# An antibody Fv against a Catenovulum STAS domain

The starting design was an antibody Fv that sat across a helix and a neighbouring strand of its target, a STAS domain-containing protein from Catenovulum.

Target sequence: MTQYTRYQLEKIANITKAEEILNDFRELKVLGQNVKLDASQVERIDTSVLQLIVSLKKSLKEQELELEIENANQVVTNAACICGLNKVLSIN

Starting design: VH: EVKLVESGGGLVQPGGSLRLACATSGFTGSISEMSWVRQPPGKALEWLGFILNVPGSSTTEYSASVKGRFTISRDNSQSSLYLQMNTLRAEDSATYYCARNQFLETLAFAYWGQGTLVTVSA VL: DIVMTQSPSSLAVSAGEKVTMNCKSSQSLFDSRRGKNLLAWYQQKPGQSPKLLIYWASTRESGVPDRFTGSGSGTDFALTISSVQAEDLAVYYCKQSLQGTTFGGGTKLEIK

Folding the sequences together gives this model.
Amino acid sequence: MTQYTRYQLEKIANITKAEEILNDFRELKVLGQNVKLDASQVERIDTSVLQLIVSLKKSLKEQELELEIENANQVVTNAACICGLNKVLSIN
Amino acid sequence: EVKLVESGGGLVQPGGSLRLACATSGFTGSISEMSWVRQPPGKALEWLGFILNVPGSSTTEYSASVKGRFTISRDNSQSSLYLQMNTLRAEDSATYYCARNQFLETLAFAYWGQGTLVTVSA
Amino acid sequence: DIVMTQSPSSLAVSAGEKVTMNCKSSQSLFDSRRGKNLLAWYQQKPGQSPKLLIYWASTRESGVPDRFTGSGSGTDFALTISSVQAEDLAVYYCKQSLQGTTFGGGTKLEIK
Repeated sequence: MTQYTRYQLEKIANITKAEEILNDFRELKVLGQNVKLDASQVERIDTSVLQLIVSLKKSLKEQELELEIENANQVVTNAACICGLNKVLSIN
Repeated sequence: EVKLVESGGGLVQPGGSLRLACATSGFTGSISEMSWVRQPPGKALEWLGFILNVPGSSTTEYSASVKGRFTISRDNSQSSLYLQMNTLRAEDSATYYCARNQFLETLAFAYWGQGTLVTVSA
Repeated sequence: DIVMTQSPSSLAVSAGEKVTMNCKSSQSLFDSRRGKNLLAWYQQKPGQSPKLLIYWASTRESGVPDRFTGSGSGTDFALTISSVQAEDLAVYYCKQSLQGTTFGGGTKLEIK
């Protein structure tokens, strides 16, 4: 049985929300489930939040769990590519 | 400052319904696991259930004593927690607390409200 | 369901004495994924809400005096107060969080 937690990123996912997102990601790390990040509503994202996602992915992998980014829009894919993080986050 | 405040307690007849609220403030982040706990006068604490709220999803679990009669929910802003109590009985008379951990990993209630009294009496 | 049993149900001691109260669970509270025993202790003074003292069986919550010590593992746990003070008058509850949540019946501490 594959269990997962779905987490919806807000419209603004940049440095102004980084503390809130970091706190949420700390909680996701301890739930013991795969994570699906829903990026469908994201209108702004920066390297601070992208690095939080990379950190979460690494932490989950240490528990043999996976992180998947779903519904990445052009804002998210462009930011990831510009930051050189598109491969590690598995988004094109 | 972290704060939990219950409201909505009162006198209700057997078979009636009541909705309790717990206003929350001072927490950072949107993920939370919050519980309702009750205590009949002079008796032990009894856990009733929790809601684990994650942006975009939520999960509830209930104790056997209230499953099917009580429902835990949160509003869209996630600043209020509710306990909908239906088909109330005399044994449901108690002080009702909302409680929250600081971090999910501790699985311990670091924050408690002051409680709200529910009396079920004919 | 996990049953939590506390003993004694009540006790009275003089200020300055050491007390130990016990909590037993019907099955082990050790969670291998977290590497912790999922047992917490709460203090409830008369007319007040419960207050967290100890989590993970032996970790003291911030602001809790050093005289409060949690110990034990598996199914057998204890809360020790090394030198009881007048403000320690309360009912003490243990709680498991391995499967759902269950409180013990409480131990009432009185100060002579």

Binder residues carry the prefix H: (heavy chain) or L: (light chain), target residues have none, and numbering is sequential along each chain. All structures were predicted, and each outcome came from comparing computed interfaces rather than from measurement.

Along the helix, H:T28 rested on E19, H:S30 hydrogen-bonded to E20 and D24, and H:I31 lay among Y7, D24, E27 and L28. H:L52, H:L104, H:E105 and L:R33 gathered around E27, V30 and L31. On the strand side, H:V54, H:P55 and H:S57 followed T5 to Q8. This design was the first reference, the running best on which variants were built.

## 1. H:30 and H:56

The first variant combined S to N at position H:30 with G to K at position H:56. The serine had bonded to E20 and D24, while the glycine grazed Q8. Predicted affinity fell sharply. No reliable pose emerged, so contacts could not explain the loss.

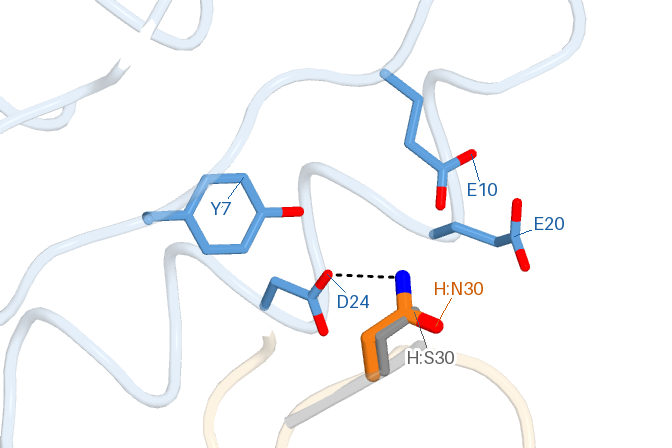
S to N at H:30 beside Y7, E10, E20 and D24, with the old side chain gray, the new one orange and target residues blue. Throughout, dashed lines are the polar contacts of just the one model drawn; the text follows the consensus of the predictions, so the two can differ.

## 2. H:30, H:31 and H:55

The mutations were S to D at position H:30, I to L at H:31 and P to S at H:55. The first two sites faced the helix, and the proline lay against Y7. The predicted loss was large, and the pose uncertain. Aspartate may have been repelled by E20 and D24, but its effect was not isolated.

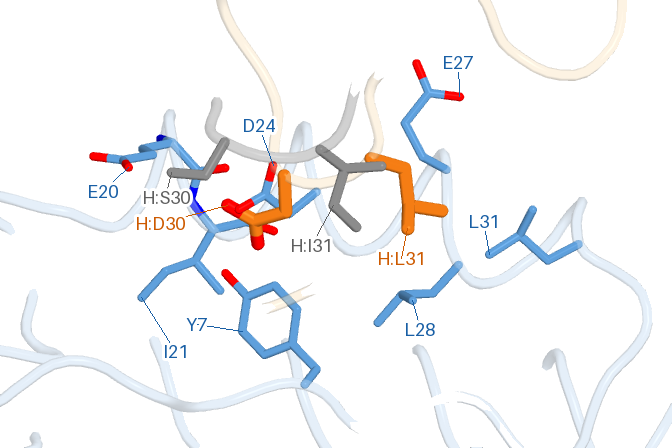
I to L at H:31 and S to D at H:30, overlaid on the reference pose near Y7, E20, D24 and L28.

## 3. H:56, H:104 and L:33

G to L at position H:56 accompanied L to H at H:104 and R to Q at L:33. The glycine had bordered Q8, the leucine covered E27 and L31, and the arginine bonded to the V30 backbone. The modelled interface deteriorated severely, leaving no dependable pose. Losing nonpolar cover over L31 was one possible cause.

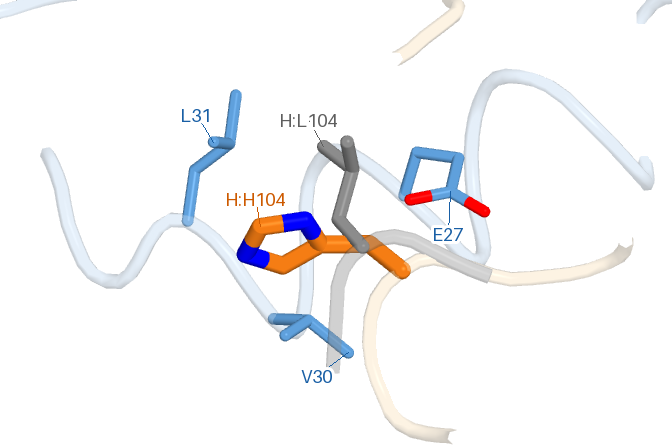
L to H at H:104, with E27, V30 and L31.

## 4. H:29 and H:57

This variant paired G to L at position H:29, which skimmed the helix, with S to R at H:57, which bonded to the R6 backbone. Predicted affinity decreased greatly. The Fv could not be placed with confidence, and the cause remained unresolved.

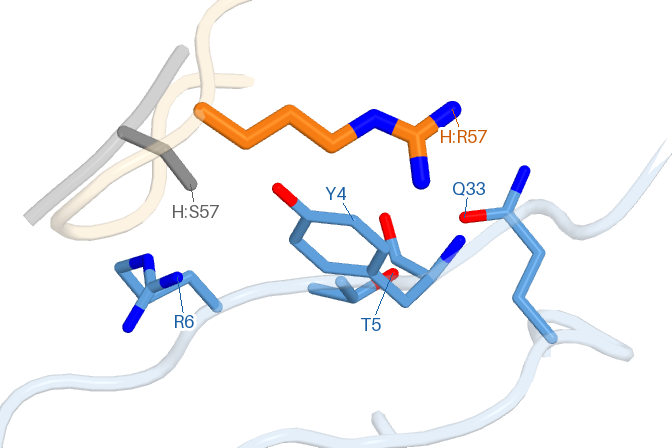
S to R at H:57, overlaid on the reference pose near Y4, T5, R6 and Q33.

## 5. H:103

F to H at position H:103 replaced a ring that only brushed E27. Predicted affinity rose, and the variant became the reference. Histidine hydrogen-bonded to E27, and L:R33 settled against V30. A polar ring probably suited the carboxylate better than a hydrocarbon one.

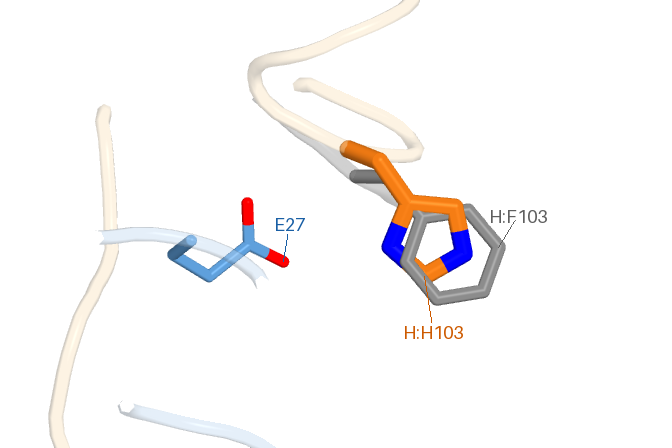
F to H at H:103, with E27.

## 6. H:30, H:105 and H:108

S to R at position H:30 came with E to R at H:105 and A to S at H:108. The serine's backbone had bonded to D24, the glutamate touched V30, and the alanine had no lasting contact. The modelled interface improved, and all three mutations were carried forward.

H:R30 formed salt bridges with E10 and D24 and a hydrogen bond to Y7. H:R105 paired with E27, while H:S108 made no steady contact. Charge complementarity plausibly outweighed the contacts lost from H:I31 to Y7 and from H:H103 to E27.

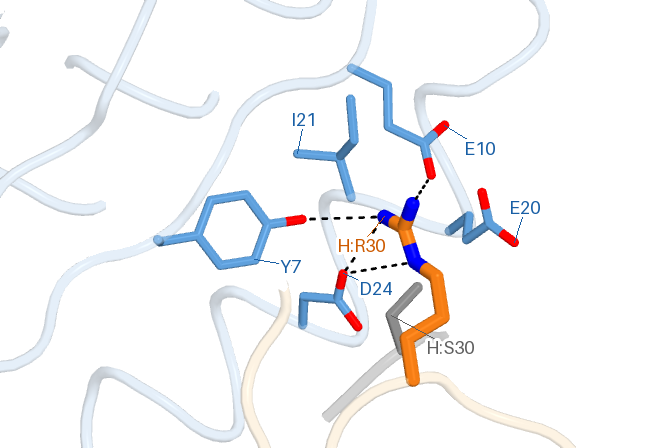
S to R at H:30, with Y7, E10, E20 and D24.

## 7. H:30 and H:105

R to S at position H:30 and R to E at H:105 removed the partners of E10, D24 and E27, leaving H:S108 in place. Predicted affinity decreased. The earlier contacts returned, suggesting that the preceding gain depended on one or both arginines.

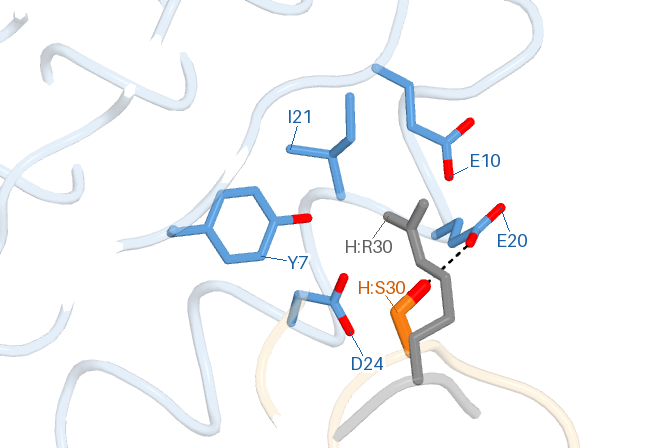
R to S at H:30, with Y7, E10, E20 and D24.

## 8. H:55

P to E at position H:55 altered a residue that lay on Y7 and bonded to Q8, backbone to backbone. A large predicted loss followed. Glutamate still touched Y7, but the Q8 bond disappeared, as did the bond from H:S57 to R6. Proline's rigidity probably held the loop in register with the strand.

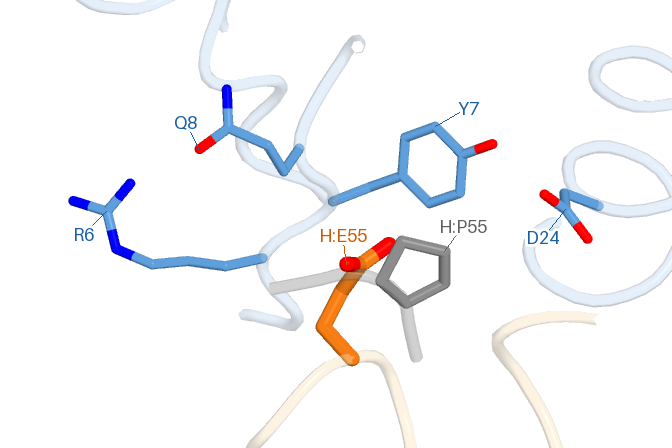
P to E at H:55, with R6, Y7, Q8 and D24.

## 9. H:29 and H:57

G to S at position H:29, now without steady contact, joined S to Y at H:57, the partner of the R6 backbone. Predicted affinity was essentially unchanged, and the reference stood. Tyrosine spread over R6, Y7 and Q8 and hydrogen-bonded to D38. The lost backbone bond, or a conformational cost at H:29, may have offset these contacts.

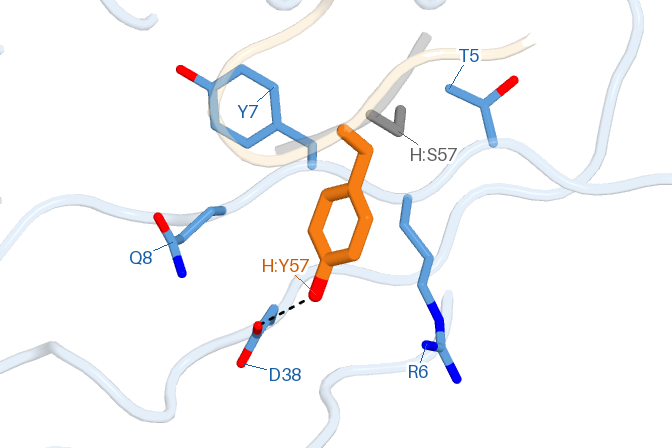
S to Y at H:57, with R6, Y7, Q8 and D38.

## 10. H:34 and H:57

S to Y at position H:57 again replaced the serine bonded to R6, this time with M to T at H:34, which had no stable target contact. Predicted affinity increased, making this the new reference.

The tyrosine sat as before. H:I31 regained Y7 and H:H103 regained E27, while H:R105 released E27 and V30. H:T34 stayed off the target and may have adjusted the loops indirectly, but neither mutation was tested alone.

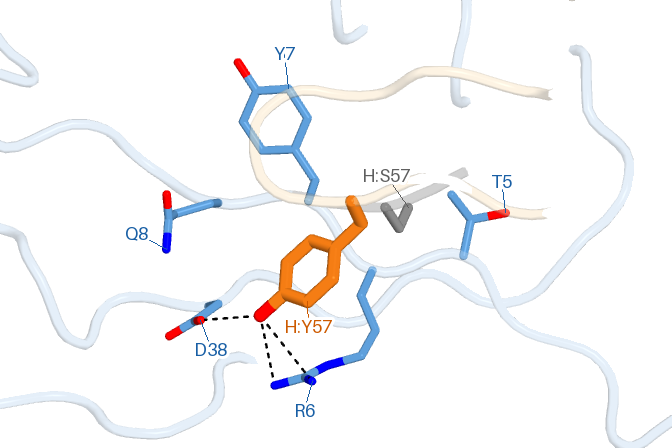
S to Y at H:57, beside T5 to Q8 and D38.

## 11. H:31 and H:55

I to F at position H:31 enlarged the residue among Y7, D24, E27 and L28, while P to G at H:55 removed the proline at Y7 and Q8. The modelled interface deteriorated markedly. Phenylalanine kept the same neighbours, but glycine lost both partners and H:R30 lost D24. A loosened loop would fit variant 8, although the bulkier ring could also have contributed.

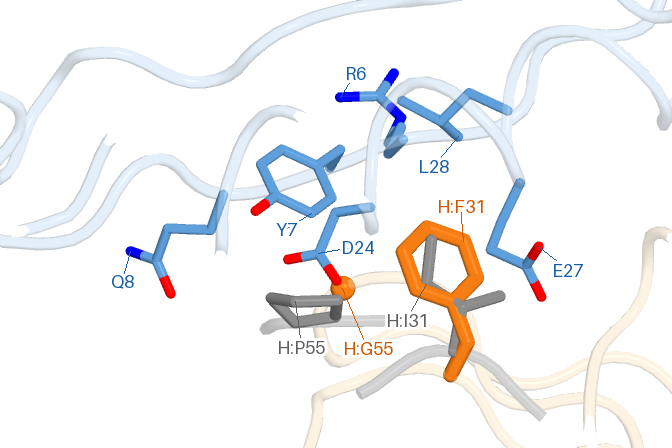
I to F at H:31 and P to G at H:55, with Y7, Q8, D24, E27 and L28.

## 12. H:30 and L:33

The mutations were R to K at position H:30 and R to N at L:33. The former arginine had linked Y7, E10 and D24, and the latter now lay against Q63 and L65. Predicted affinity fell steeply. Lysine bridged E10 and E20 but missed Y7 and D24, while asparagine touched only V30. Positive charge alone seemed insufficient at H:30, though the light-chain mutation confounded the comparison.

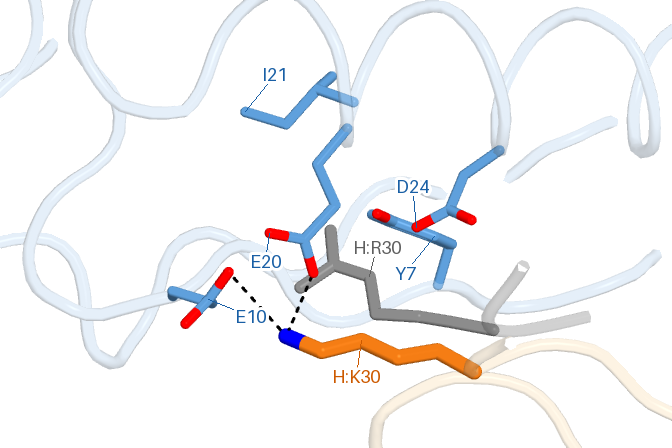
R to K at H:30, with Y7, E10, E20 and D24.

## 13. H:56, L:33 and L:34

G to T at position H:56, near Q8, was combined with R to M at both L:33 and L:34. These arginines had bonded to the target backbone, the first at Q63 and the second at V30 and L31. The predicted loss was large, with no trustworthy pose. Methionine side chains cannot donate such bonds, but the glycine may also have mattered, since variants 1 and 3 replaced it and fared similarly.

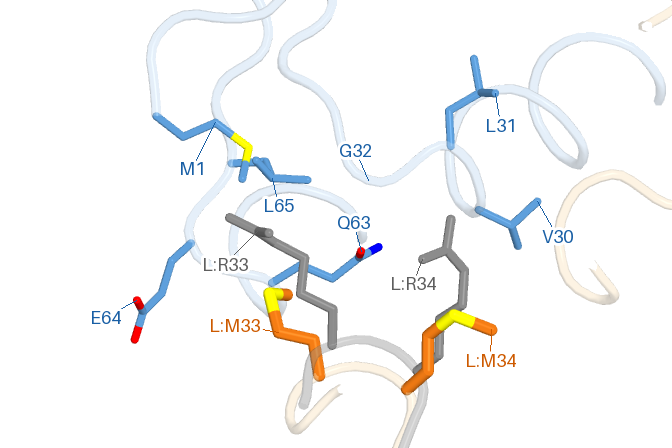
R to M at L:33 and L:34, overlaid on the reference pose near V30, L31, Q63 and L65.

## 14. L:33

R to Y at position L:33 exchanged the residue against Q63 and L65. Predicted affinity held about level, and the reference was retained. Tyrosine touched G32, Q63 and L65 and bonded to the backbone of K29 instead of Q63. A large hydrogen-bond donor apparently sufficed here without a charge.

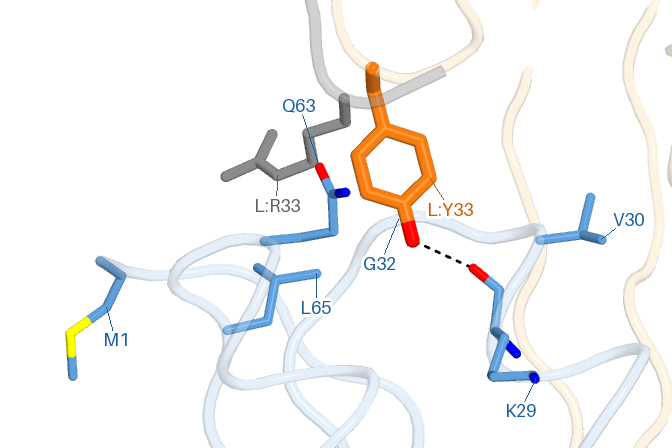
R to Y at L:33, with K29, G32, Q63 and L65.

## 15. H:57 and L:34

Y to L at position H:57 removed the ring spanning R6 to Q8 and D38, and R to K at L:34 changed the donor to the V30 and L31 backbone. Predicted affinity decreased sharply, and no convincing pose remained. Leucine lacks the hydroxyl and lysine the forked guanidinium, so lost hydrogen bonds at either site were a plausible cause.

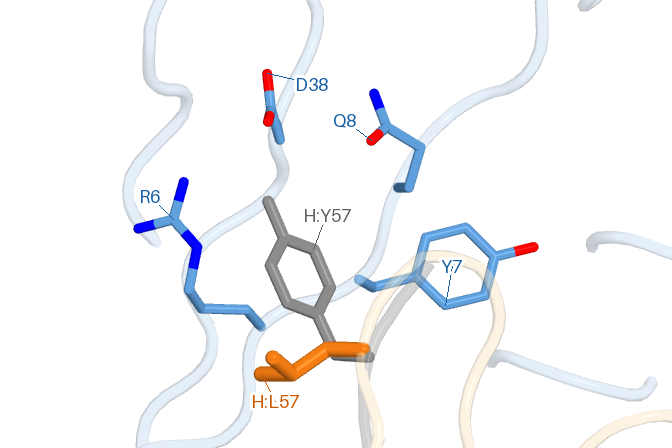
Y to L at H:57, with R6, Y7, Q8 and D38.

## 16. H:30

R to Q at position H:30 was a lone mutation of the residue joining Y7, E10 and D24. The modelled interface deteriorated greatly. Glutamine hydrogen-bonded to both acids but lost the salt bridges and Y7, and H:R105 replaced H:H103 at E27. Neutral hydrogen bonds appeared to be a poor substitute in this acidic patch.

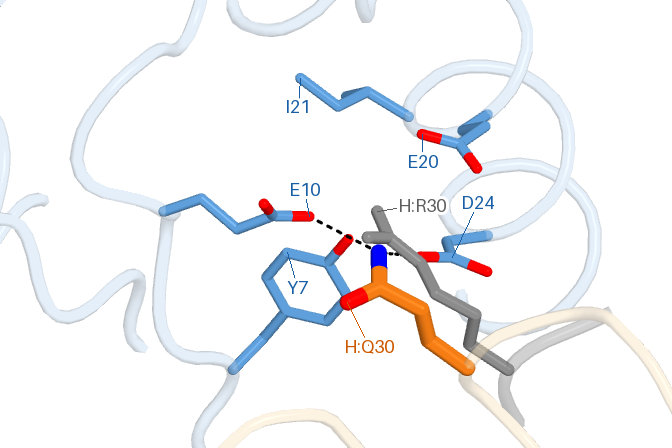
R to Q at H:30, with Y7, E10, E20 and D24.

## 17. H:30, H:52 and H:57

R to K at position H:30 accompanied L to M at H:52 and Y to M at H:57. The old residues had engaged the acidic patch, L31 and the strand surface, respectively. Predicted affinity fell far below the reference. Lysine again took E10 and E20, H:M52 kept L31, and H:M57 reached only T5 and R6. Losing the bonds to Y7, D24 and D38 probably contributed, in unknown shares.

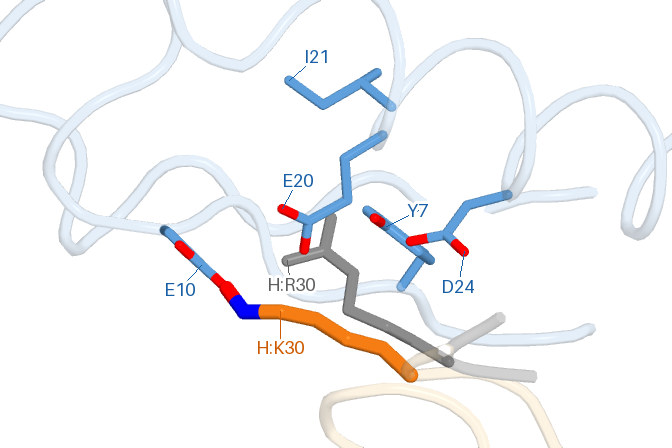
R to K at H:30, beside Y7, E10, E20, I21 and D24.

## The final design and what the target favored

Variant 10 was the best overall, with a confidently modelled interface and a large predicted gain over the start. It carried H:R30, H:T34, H:Y57, H:H103, H:R105 and H:S108, with the light chain unchanged.

Final design: VH: EVKLVESGGGLVQPGGSLRLACATSGFTGRISETSWVRQPPGKALEWLGFILNVPGYSTTEYSASVKGRFTISRDNSQSSLYLQMNTLRAEDSATYYCARNQHLRTLSFAYWGQGTLVTVSA VL: DIVMTQSPSSLAVSAGEKVTMNCKSSQSLFDSRRGKNLLAWYQQKPGQSPKLLIYWASTRESGVPDRFTGSGSGTDFALTISSVQAEDLAVYYCKQSLQGTTFGGGTKLEIK

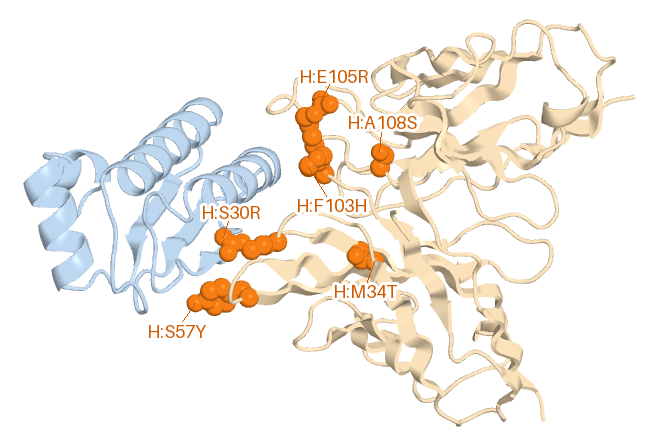
The final complex, with the target pale blue, the binder pale orange and side chains differing from the start as orange spheres.

The predictions favored hydrogen-bond donors against the target's acidic face: above all arginine at H:30, reaching Y7, E10 and D24, and also histidine at H:103 for E27. The best design kept aliphatic side chains at H:31, H:52, H:54 and H:104 over Y7, L28 and L31, although none was varied alone.

Along the strand, the models favored proline at H:55 and accommodated tyrosine at H:57, whose benefit depended on the accompanying mutation. Near the helix end, arginine or tyrosine served at L:33, and arginine at L:34 bonded to the target backbone.

The changes most clearly disfavored were glutamine at H:30 and glutamate at H:55. Lysine at H:30, other substitutes for H:P55, and replacements of H:G56 or L:R34 also came with large predicted losses, though always alongside other mutations.